The target is a bacterial protein with a MarR-type helix-turn-helix domain, a fold common among DNA-binding regulators. The site spans several helices and nearby loops, mixing hydrophobic side chains with polar and charged ones. The binder is a 65-residue minibinder that meets it with two helices.

Target sequence: MILHDDAYNKIAELIFKLRQKCALKDAYFMKLFGISQSEYNCLVQFFEVNSMGVKDLAERLEITPGGVTRIITSLENKGYVERRISLDDRRNINVLLTSQGRKLVKKMRRAAIDIHREIFDQIDPSERETVAAAIQTLLNALDSWLQEQARVLEES

Starting binder: DIYDKYDDYMKRYDQLKFIYQIRKEQKKAGLPPSVSDEEYDALYDDLNDFIDELNNEFFDLLLSQ

Predicted complex (target, then binder):
């Protein structure tokens, strides 16, 4: 099927609106746990790991290492993380979840699952798998397009 | 309204990501970044202050129902 320009304008509008709704969902989520946007963005990087280097965090968050240090200081003051100098490279700082931080991240992961389950409960059961598959298909296409754009920029 | 402010946040966030990517390419090319670390950090901090205040405003609206 070949889509018309109006369809592509509508798709762009829908993606923008989806981002807006997700930001509102995240605002609710952040209020539930009493954390700021920067703290939230940082903590989600620890959903699958209990430690990460400052340089890796800076890349994942797309901020400077100085920006990471400020976020980590805030989280440290709340008792959620601690810093340790890397055994392999003294200049490399690792950020580790404390026991309190691990409990928080676990609660955040559970809440994220529950919220998305509640959202999908609004979708006709017969359509849920189709919607999930469509989201995955779009994400794959976006990943491919972004990889191509990165290659073009490196060659120019 | 609150939705317009979220639109502004998202546009400013996209602009910040664009600046980050340019800085990354400049560093790869051995060039000094046109936007310094201090300038970038200030832009990032300002944006976080904005969204944190906006999220508080949104939550207050939810509670006022």
């Amino acid at each position: 099927m070949i889509l018309h320009d109006d369809a592509y304008n509508k798709i762009a509008e829908l993606i923008f609106k989806l981002r807006q709704k997700c930001a509102l969902k995240d605002a609710y989520f952040m209020k539930l746990f009493g954390i700021s946007q920067s703290e939230y963005n940082c903590l989600v990087q620890f959903f699958e790991v209990n430690s990460m280097g400052v340089k890796d965090l800076a890349e994942r968050l797309e901020i400077t290492p100085g920006g990471v240090t400020r976020i980590i200081t805030s989280l440290e003051n709340k008792g959620y993380v601690e810093r340790r100098i890397s055994l392999d490279d003294r200049r490399n700082i690792n950020v580790l979840l404390t026991s309190q931080g691990r409990k928080l991240v676990k609660k955040m992961r559970r809440a994220a699952i529950d919220i998305h389950r509640e959202i999908f409960d609004q979708i006709d059961p017969s359509e849920r798998e189709t919607v999930a598959a469509a989201i995955q298909t779009l994400l794959n296409a976006l990943d491919s397009w972004l990889q191509e754009q990165a290659r073009v920029l490196e060659e120019s | 309204d609150i939705y317009d402010k979220y639109d502004d946040y998202m546009k400013r966030y996209d602009q910040l990501k664009f600046i980050y990517q340019i800085r990354k390419e400049q560093k790869k090319a051995g060039l000094p970044p046109s936007v310094s670390d201090e300038e970038y950090d200030a832009l990032y901090d300002d944006l976080n202050d904005f969204i944190d205040e906006l999220n508080n405003e949104f939550f207050d609206l939810l509670l006022s129902q």

Every structure and every effect on binding described here comes from computation, not experiment. Each round makes replacements in the parent sequence, the best design so far.

## Round 1: position 45

In this binder, aspartate 45 to serine is predicted to boost binding. Asp45, on the second helix, forms a salt bridge with the target's Arg70, while serine makes no lasting contact, so the contacts don't explain the gain. Ser45 joins the parent sequence.

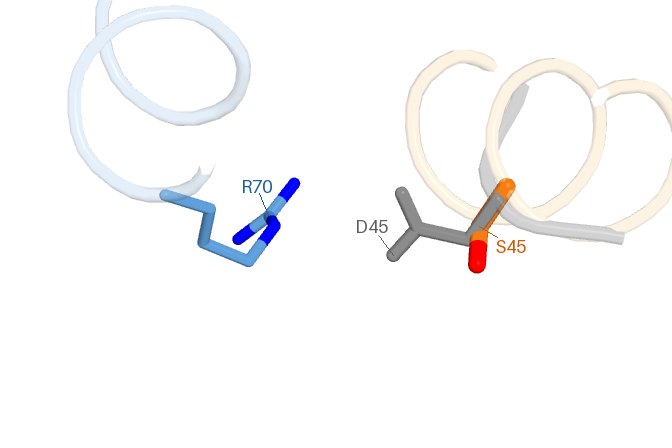
Aspartate 45 to serine near the target's Arg70, with the old side chain gray, the new one orange and target residues blue. In every panel, a dashed line is a polar contact in that particular model; the description keeps to bonds found in a majority of the models.

## Round 2: position 58

Phenylalanine 58 to valine appears unfavorable to predicted binding. Both residues touch the target's Leu24, and valine adds Ala27, which the binder's Phe59 loses. Short, branched valine may suit this helical position poorly. Phe58 stays.

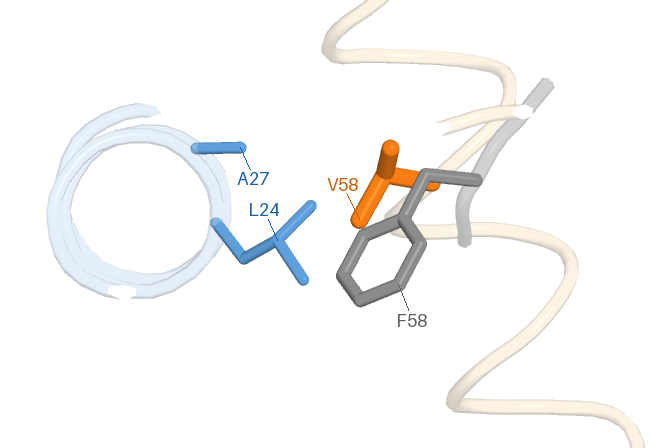
Phenylalanine 58 to valine beside the target's Leu24 and Ala27.

## Round 3: positions 20, 23 and 41

Once tyrosine 20 to phenylalanine, arginine 23 to glutamine and aspartate 41 to asparagine are introduced, the modelled binder becomes much weaker. Position 20 keeps its packing, and position 23 had little contact to lose. Neutral Asn41 still hydrogen-bonds to the target's Thr64 but gives up the salt bridge to Arg70, a plausible though unisolated cause. None is kept.

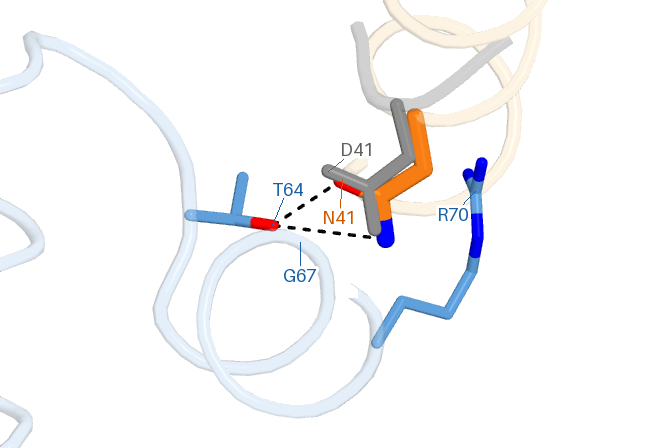
Aspartate 41 to asparagine near the target's Thr64 and Arg70.

## Round 4: positions 14, 37, 40 and 52

With aspartate 14 to asparagine, aspartate 37 to threonine, tyrosine 40 to glutamine and aspartate 52 to glutamate, predicted affinity falls sharply. Glu52 preserves aspartate's contacts, but positions 14 and 37 let go of the target's Arg19 and Thr64, respectively. Gln40 touches Thr64 instead, losing tyrosine's packing on the target's Ile63 and hydrogen bond to the Glu62 backbone. The losses may add up, and the parent sequence stands.

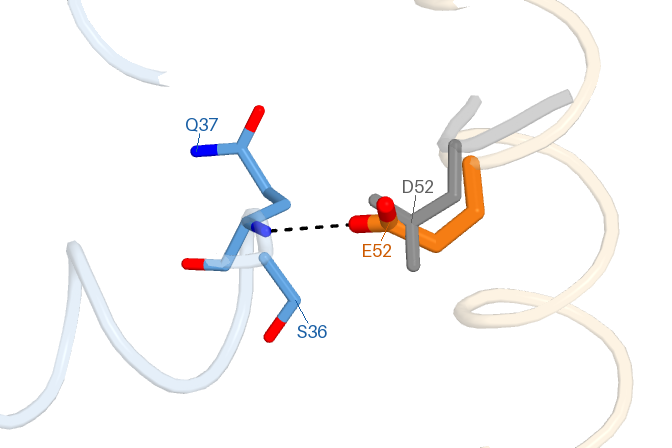
Aspartate 52 to glutamate beside the target's Ser36 and Gln37.

## Round 5: positions 3, 9, 14 and 41

Combining tyrosine 3 to leucine, tyrosine 9 to tryptophan, aspartate 14 to glutamine and aspartate 41 to leucine sends predicted binding steeply downward. The complex cannot be modelled reliably, so the new contacts are unknown. Removing the acids that pair with the target's Arg19 and Arg70 may contribute. All four are dropped.

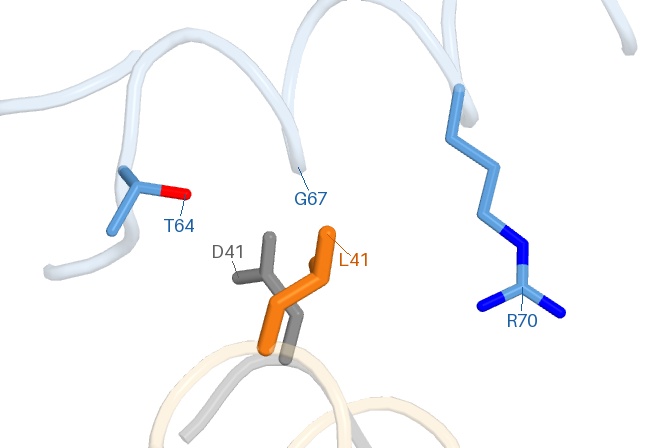
Aspartate 41 to leucine with the target's Thr64 and Arg70.

## Round 6: positions 6, 7, 14 and 24

For the variant with tyrosine 6 to leucine, aspartate 7 to serine, aspartate 14 to histidine and lysine 24 to isoleucine, modelled binding is about the same. Leu6 shifts from the target's Leu24 to Ala23, and Ile24 stays clear of the interface. The hydrogen bond to the target's Gln20 from position 7 and the salt bridge to Arg19 from position 14 vanish. They seem dispensable, unless gains such as a bond from Asn55 to the target's Gln37 compensate. Nothing carries forward.

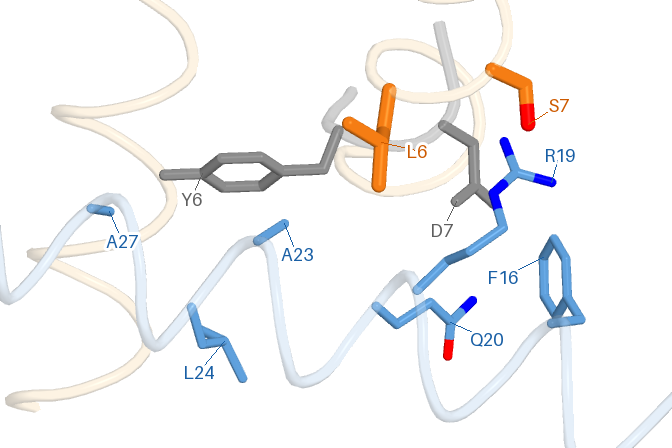
Tyrosine 6 to leucine and aspartate 7 to serine near the target's Phe16, Gln20, Ala23 and Leu24.

## Round 7: position 6

In this binder, tyrosine 6 to valine is expected to reduce binding. Valine keeps contact with the target's Leu24 and adds Gln20, so lost contacts are not the explanation. Its branching may strain the first helix. Tyr6 remains.

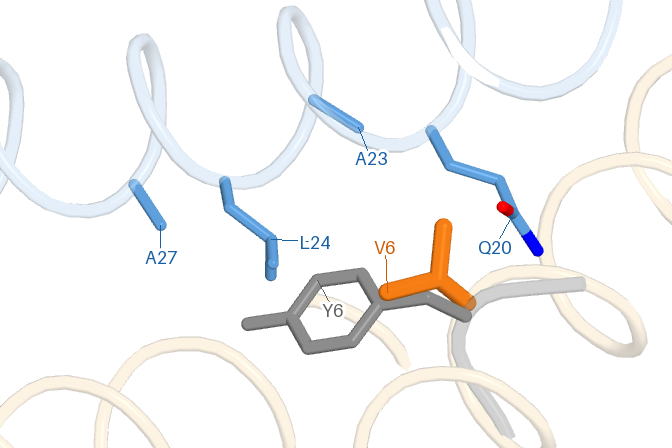
Tyrosine 6 to valine beside the target's Gln20 and Leu24.

## Round 8: position 58

Phenylalanine 58 to tryptophan looks unfavorable to computed binding. The larger ring reaches beyond the target's Leu24 to Ala27 and Tyr28, but the binder's Phe59 loses both of those contacts. Tryptophan may simply crowd out its neighbor, and it is not kept.

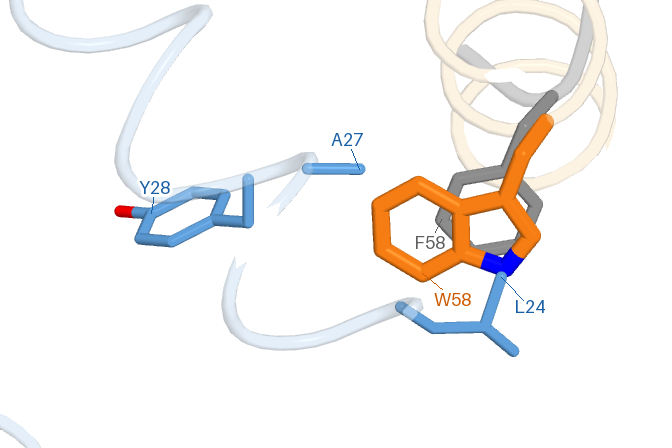
Phenylalanine 58 to tryptophan against the target's Leu24, Ala27 and Tyr28.

## Round 9: positions 17, 40, 48 and 51

Once lysine 17 to glutamine, tyrosine 40 to phenylalanine, asparagine 48 to phenylalanine and isoleucine 51 to alanine are in place, the predicted binder is weaker. Gln17 hydrogen-bonds to the target's Glu62 but cannot keep lysine's salt bridge, and Ala51 offers the target's Gln37 less surface. These costs may outweigh new packing by Phe40 on the target's Thr64 and by Phe48 on Gln37 and Ser38. The set is discarded.

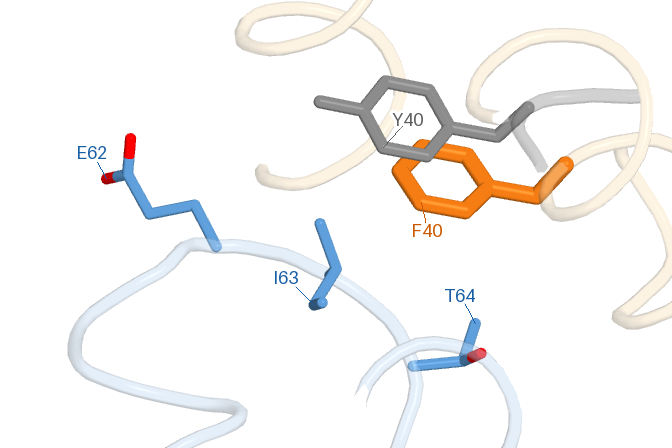
Tyrosine 40 to phenylalanine near the target's Glu62, Ile63 and Thr64.

## Round 10: positions 3, 21 and 40

With tyrosine 3 to phenylalanine, glutamine 21 to histidine and tyrosine 40 to phenylalanine, predicted affinity rises. Phe3 retains packing on the target's Gln20 and Leu24, and His21 turns a glancing contact with the target's Glu62 into a hydrogen bond. Phe40, lacking a hydroxyl, loses the bond to that residue's backbone but rests on Ile63 and Thr64. It also appeared in round 9, so it guarantees no gain. All three enter the parent sequence.

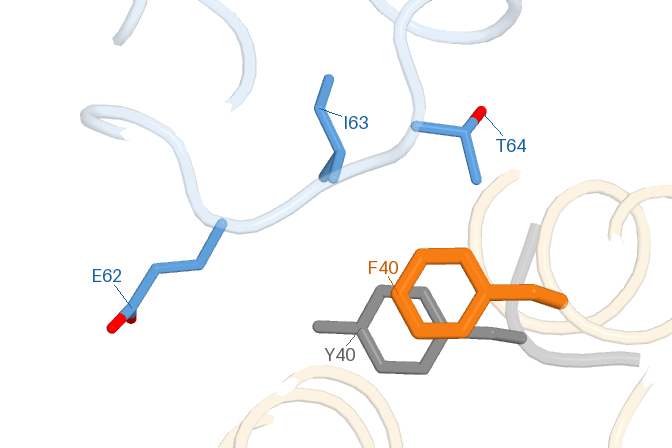
Tyrosine 40 to phenylalanine beside the target's Ile63 and Thr64.

## Round 11: positions 2, 10, 45 and 58

Together, isoleucine 2 to valine, methionine 10 to leucine, serine 45 to aspartate and phenylalanine 58 to leucine move predicted binding upward. Position 2 stays off the interface, while Leu10 packs against the target's Arg19, which methionine only grazed. Leu58, a good helix former, keeps the ring's contacts with the target's Ala23, Leu24 and Ala27. Asp45 restores its salt bridge to the target's Arg70, though round 1 cautions against crediting it. All four are kept.

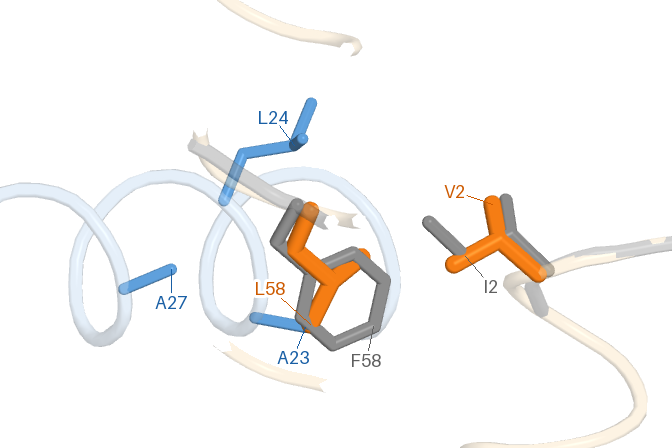
Phenylalanine 58 to leucine and isoleucine 2 to valine, with the target's Ala23, Leu24 and Ala27.

## Round 12: position 16

For the leucine 16 to phenylalanine variant, modelled binding is essentially unchanged. The ring reaches the target's Ile63, which leucine does not, while Asp41 loses packing on the target's Arg70, perhaps offsetting this. Leu16 stays.

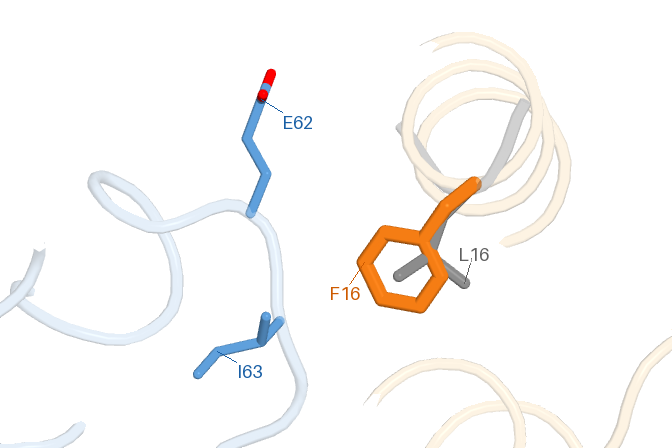
Leucine 16 to phenylalanine near the target's Glu62 and Ile63.

## Round 13: positions 3, 10, 17 and 44

In this binder, phenylalanine 3 to isoleucine, leucine 10 to valine, lysine 17 to arginine and tyrosine 44 to phenylalanine are predicted to reduce binding. Ile3 loses the target's Leu24, and Val10 hardly reaches Arg19. Arg17 keeps the salt bridge to the target's Glu62 without lysine's packing, while Phe44 preserves contact with Ile63 and Ile71. Thinner packing is a likely cause, and none is retained.

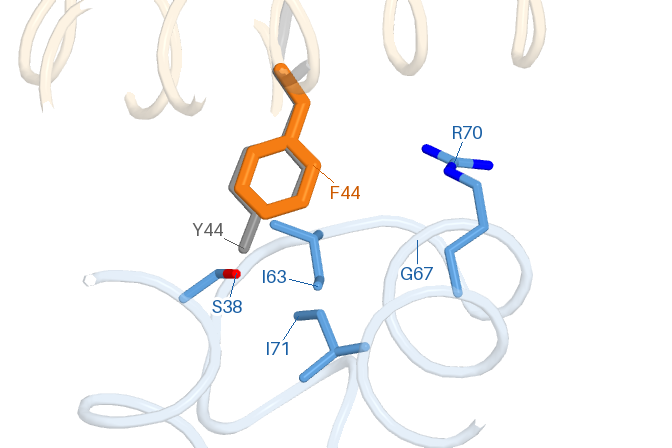
Tyrosine 44 to phenylalanine beside the target's Ile63 and Ile71.

## Round 14: positions 17, 37 and 51

The combination of lysine 17 to tyrosine, aspartate 37 to proline and isoleucine 51 to valine seems unfavorable to predicted binding. Tyr17 touches the target's Glu62 but lacks the charge for a salt bridge, a possible cost. Pro37 loses a faint contact with the target's Thr64, and Val51 still meets Gln37. The parent sequence stands.

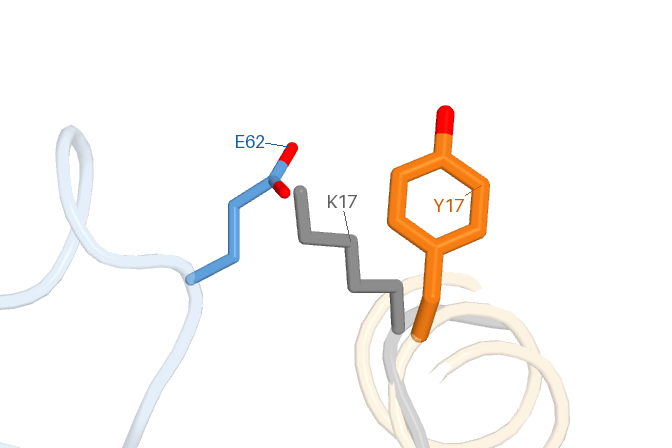
Lysine 17 to tyrosine next to the target's Glu62.

## Round 15: positions 40, 51 and 58

Once phenylalanine 40 to tyrosine, isoleucine 51 to lysine and leucine 58 to phenylalanine are introduced, the modelled binder becomes weaker. Tyr40 regains its bond to the target's Glu62 backbone, and Lys51 hydrogen-bonds to Gln37 and the Ala23 backbone. However, His21 and Asn55 lose their hydrogen bonds, and Phe58 trades the target's Ala23 and Ala27 for Tyr28. Tucking a charged lysine into the interface may also be costly. None is adopted.

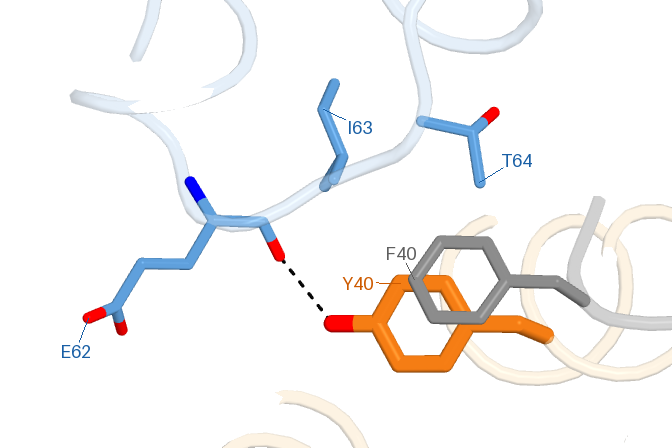
Phenylalanine 40 to tyrosine near the target's Glu62, Ile63 and Thr64.

## Round 16: position 15

With glutamine 15 to threonine, predicted affinity holds about steady. Neither residue makes lasting contact with the target, which probably explains the indifference. Gln15 stays.

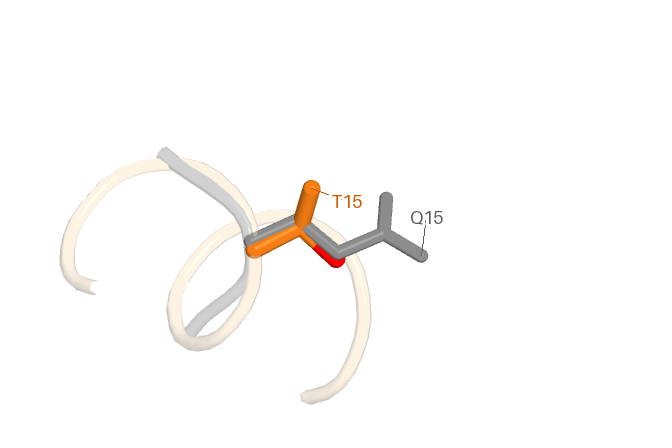
Glutamine 15 to threonine, with no target residue close enough to show.

## What the predictions favor

The best design comes from round 11 and is predicted to bind far better than the start, with a confidently modelled interface. It carries Val2, Phe3, Leu10, His21, Phe40 and Leu58, with position 45 back at aspartate.

Final binder: DVFDKYDDYLKRYDQLKFIYHIRKEQKKAGLPPSVSDEEFDALYDDLNDFIDELNNELFDLLLSQ

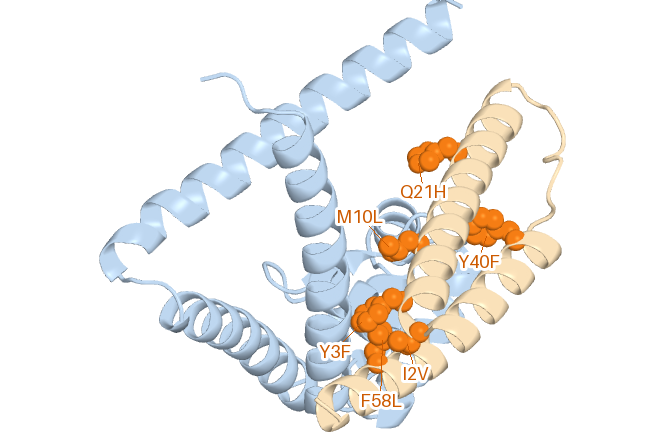
The final complex, target pale blue and binder pale orange, with side chains that differ from the start as orange spheres.

The predictions favor hydrophobic cover for two patches. Around the target's Ala23, Leu24, Ala27 and Tyr28, the binder supplies Phe3, Tyr6, Leu58, Phe59, Leu61 and Leu62. At the target's Ile63 and Ile71, it supplies aromatic rings at positions 20, 40 and 44.

Polar partners complete the fit: Lys17 and His21 for the target's Glu62, Asp41 for its Thr64 and Arg70, and Asp7 with Leu10 for its Arg19. Ile51, Asp52 and Asn55 surround the target's Gln37. Most of these preferences rest on grouped replacements or modelled contacts, so they remain tentative.

The predictions argue against valine at binder positions 6 and 58, tryptophan at 58 and, less directly, removing the charge at 17 or 41. Extra contacts alone are a poor guide: even the salt bridge from position 45 can be given up for a predicted gain.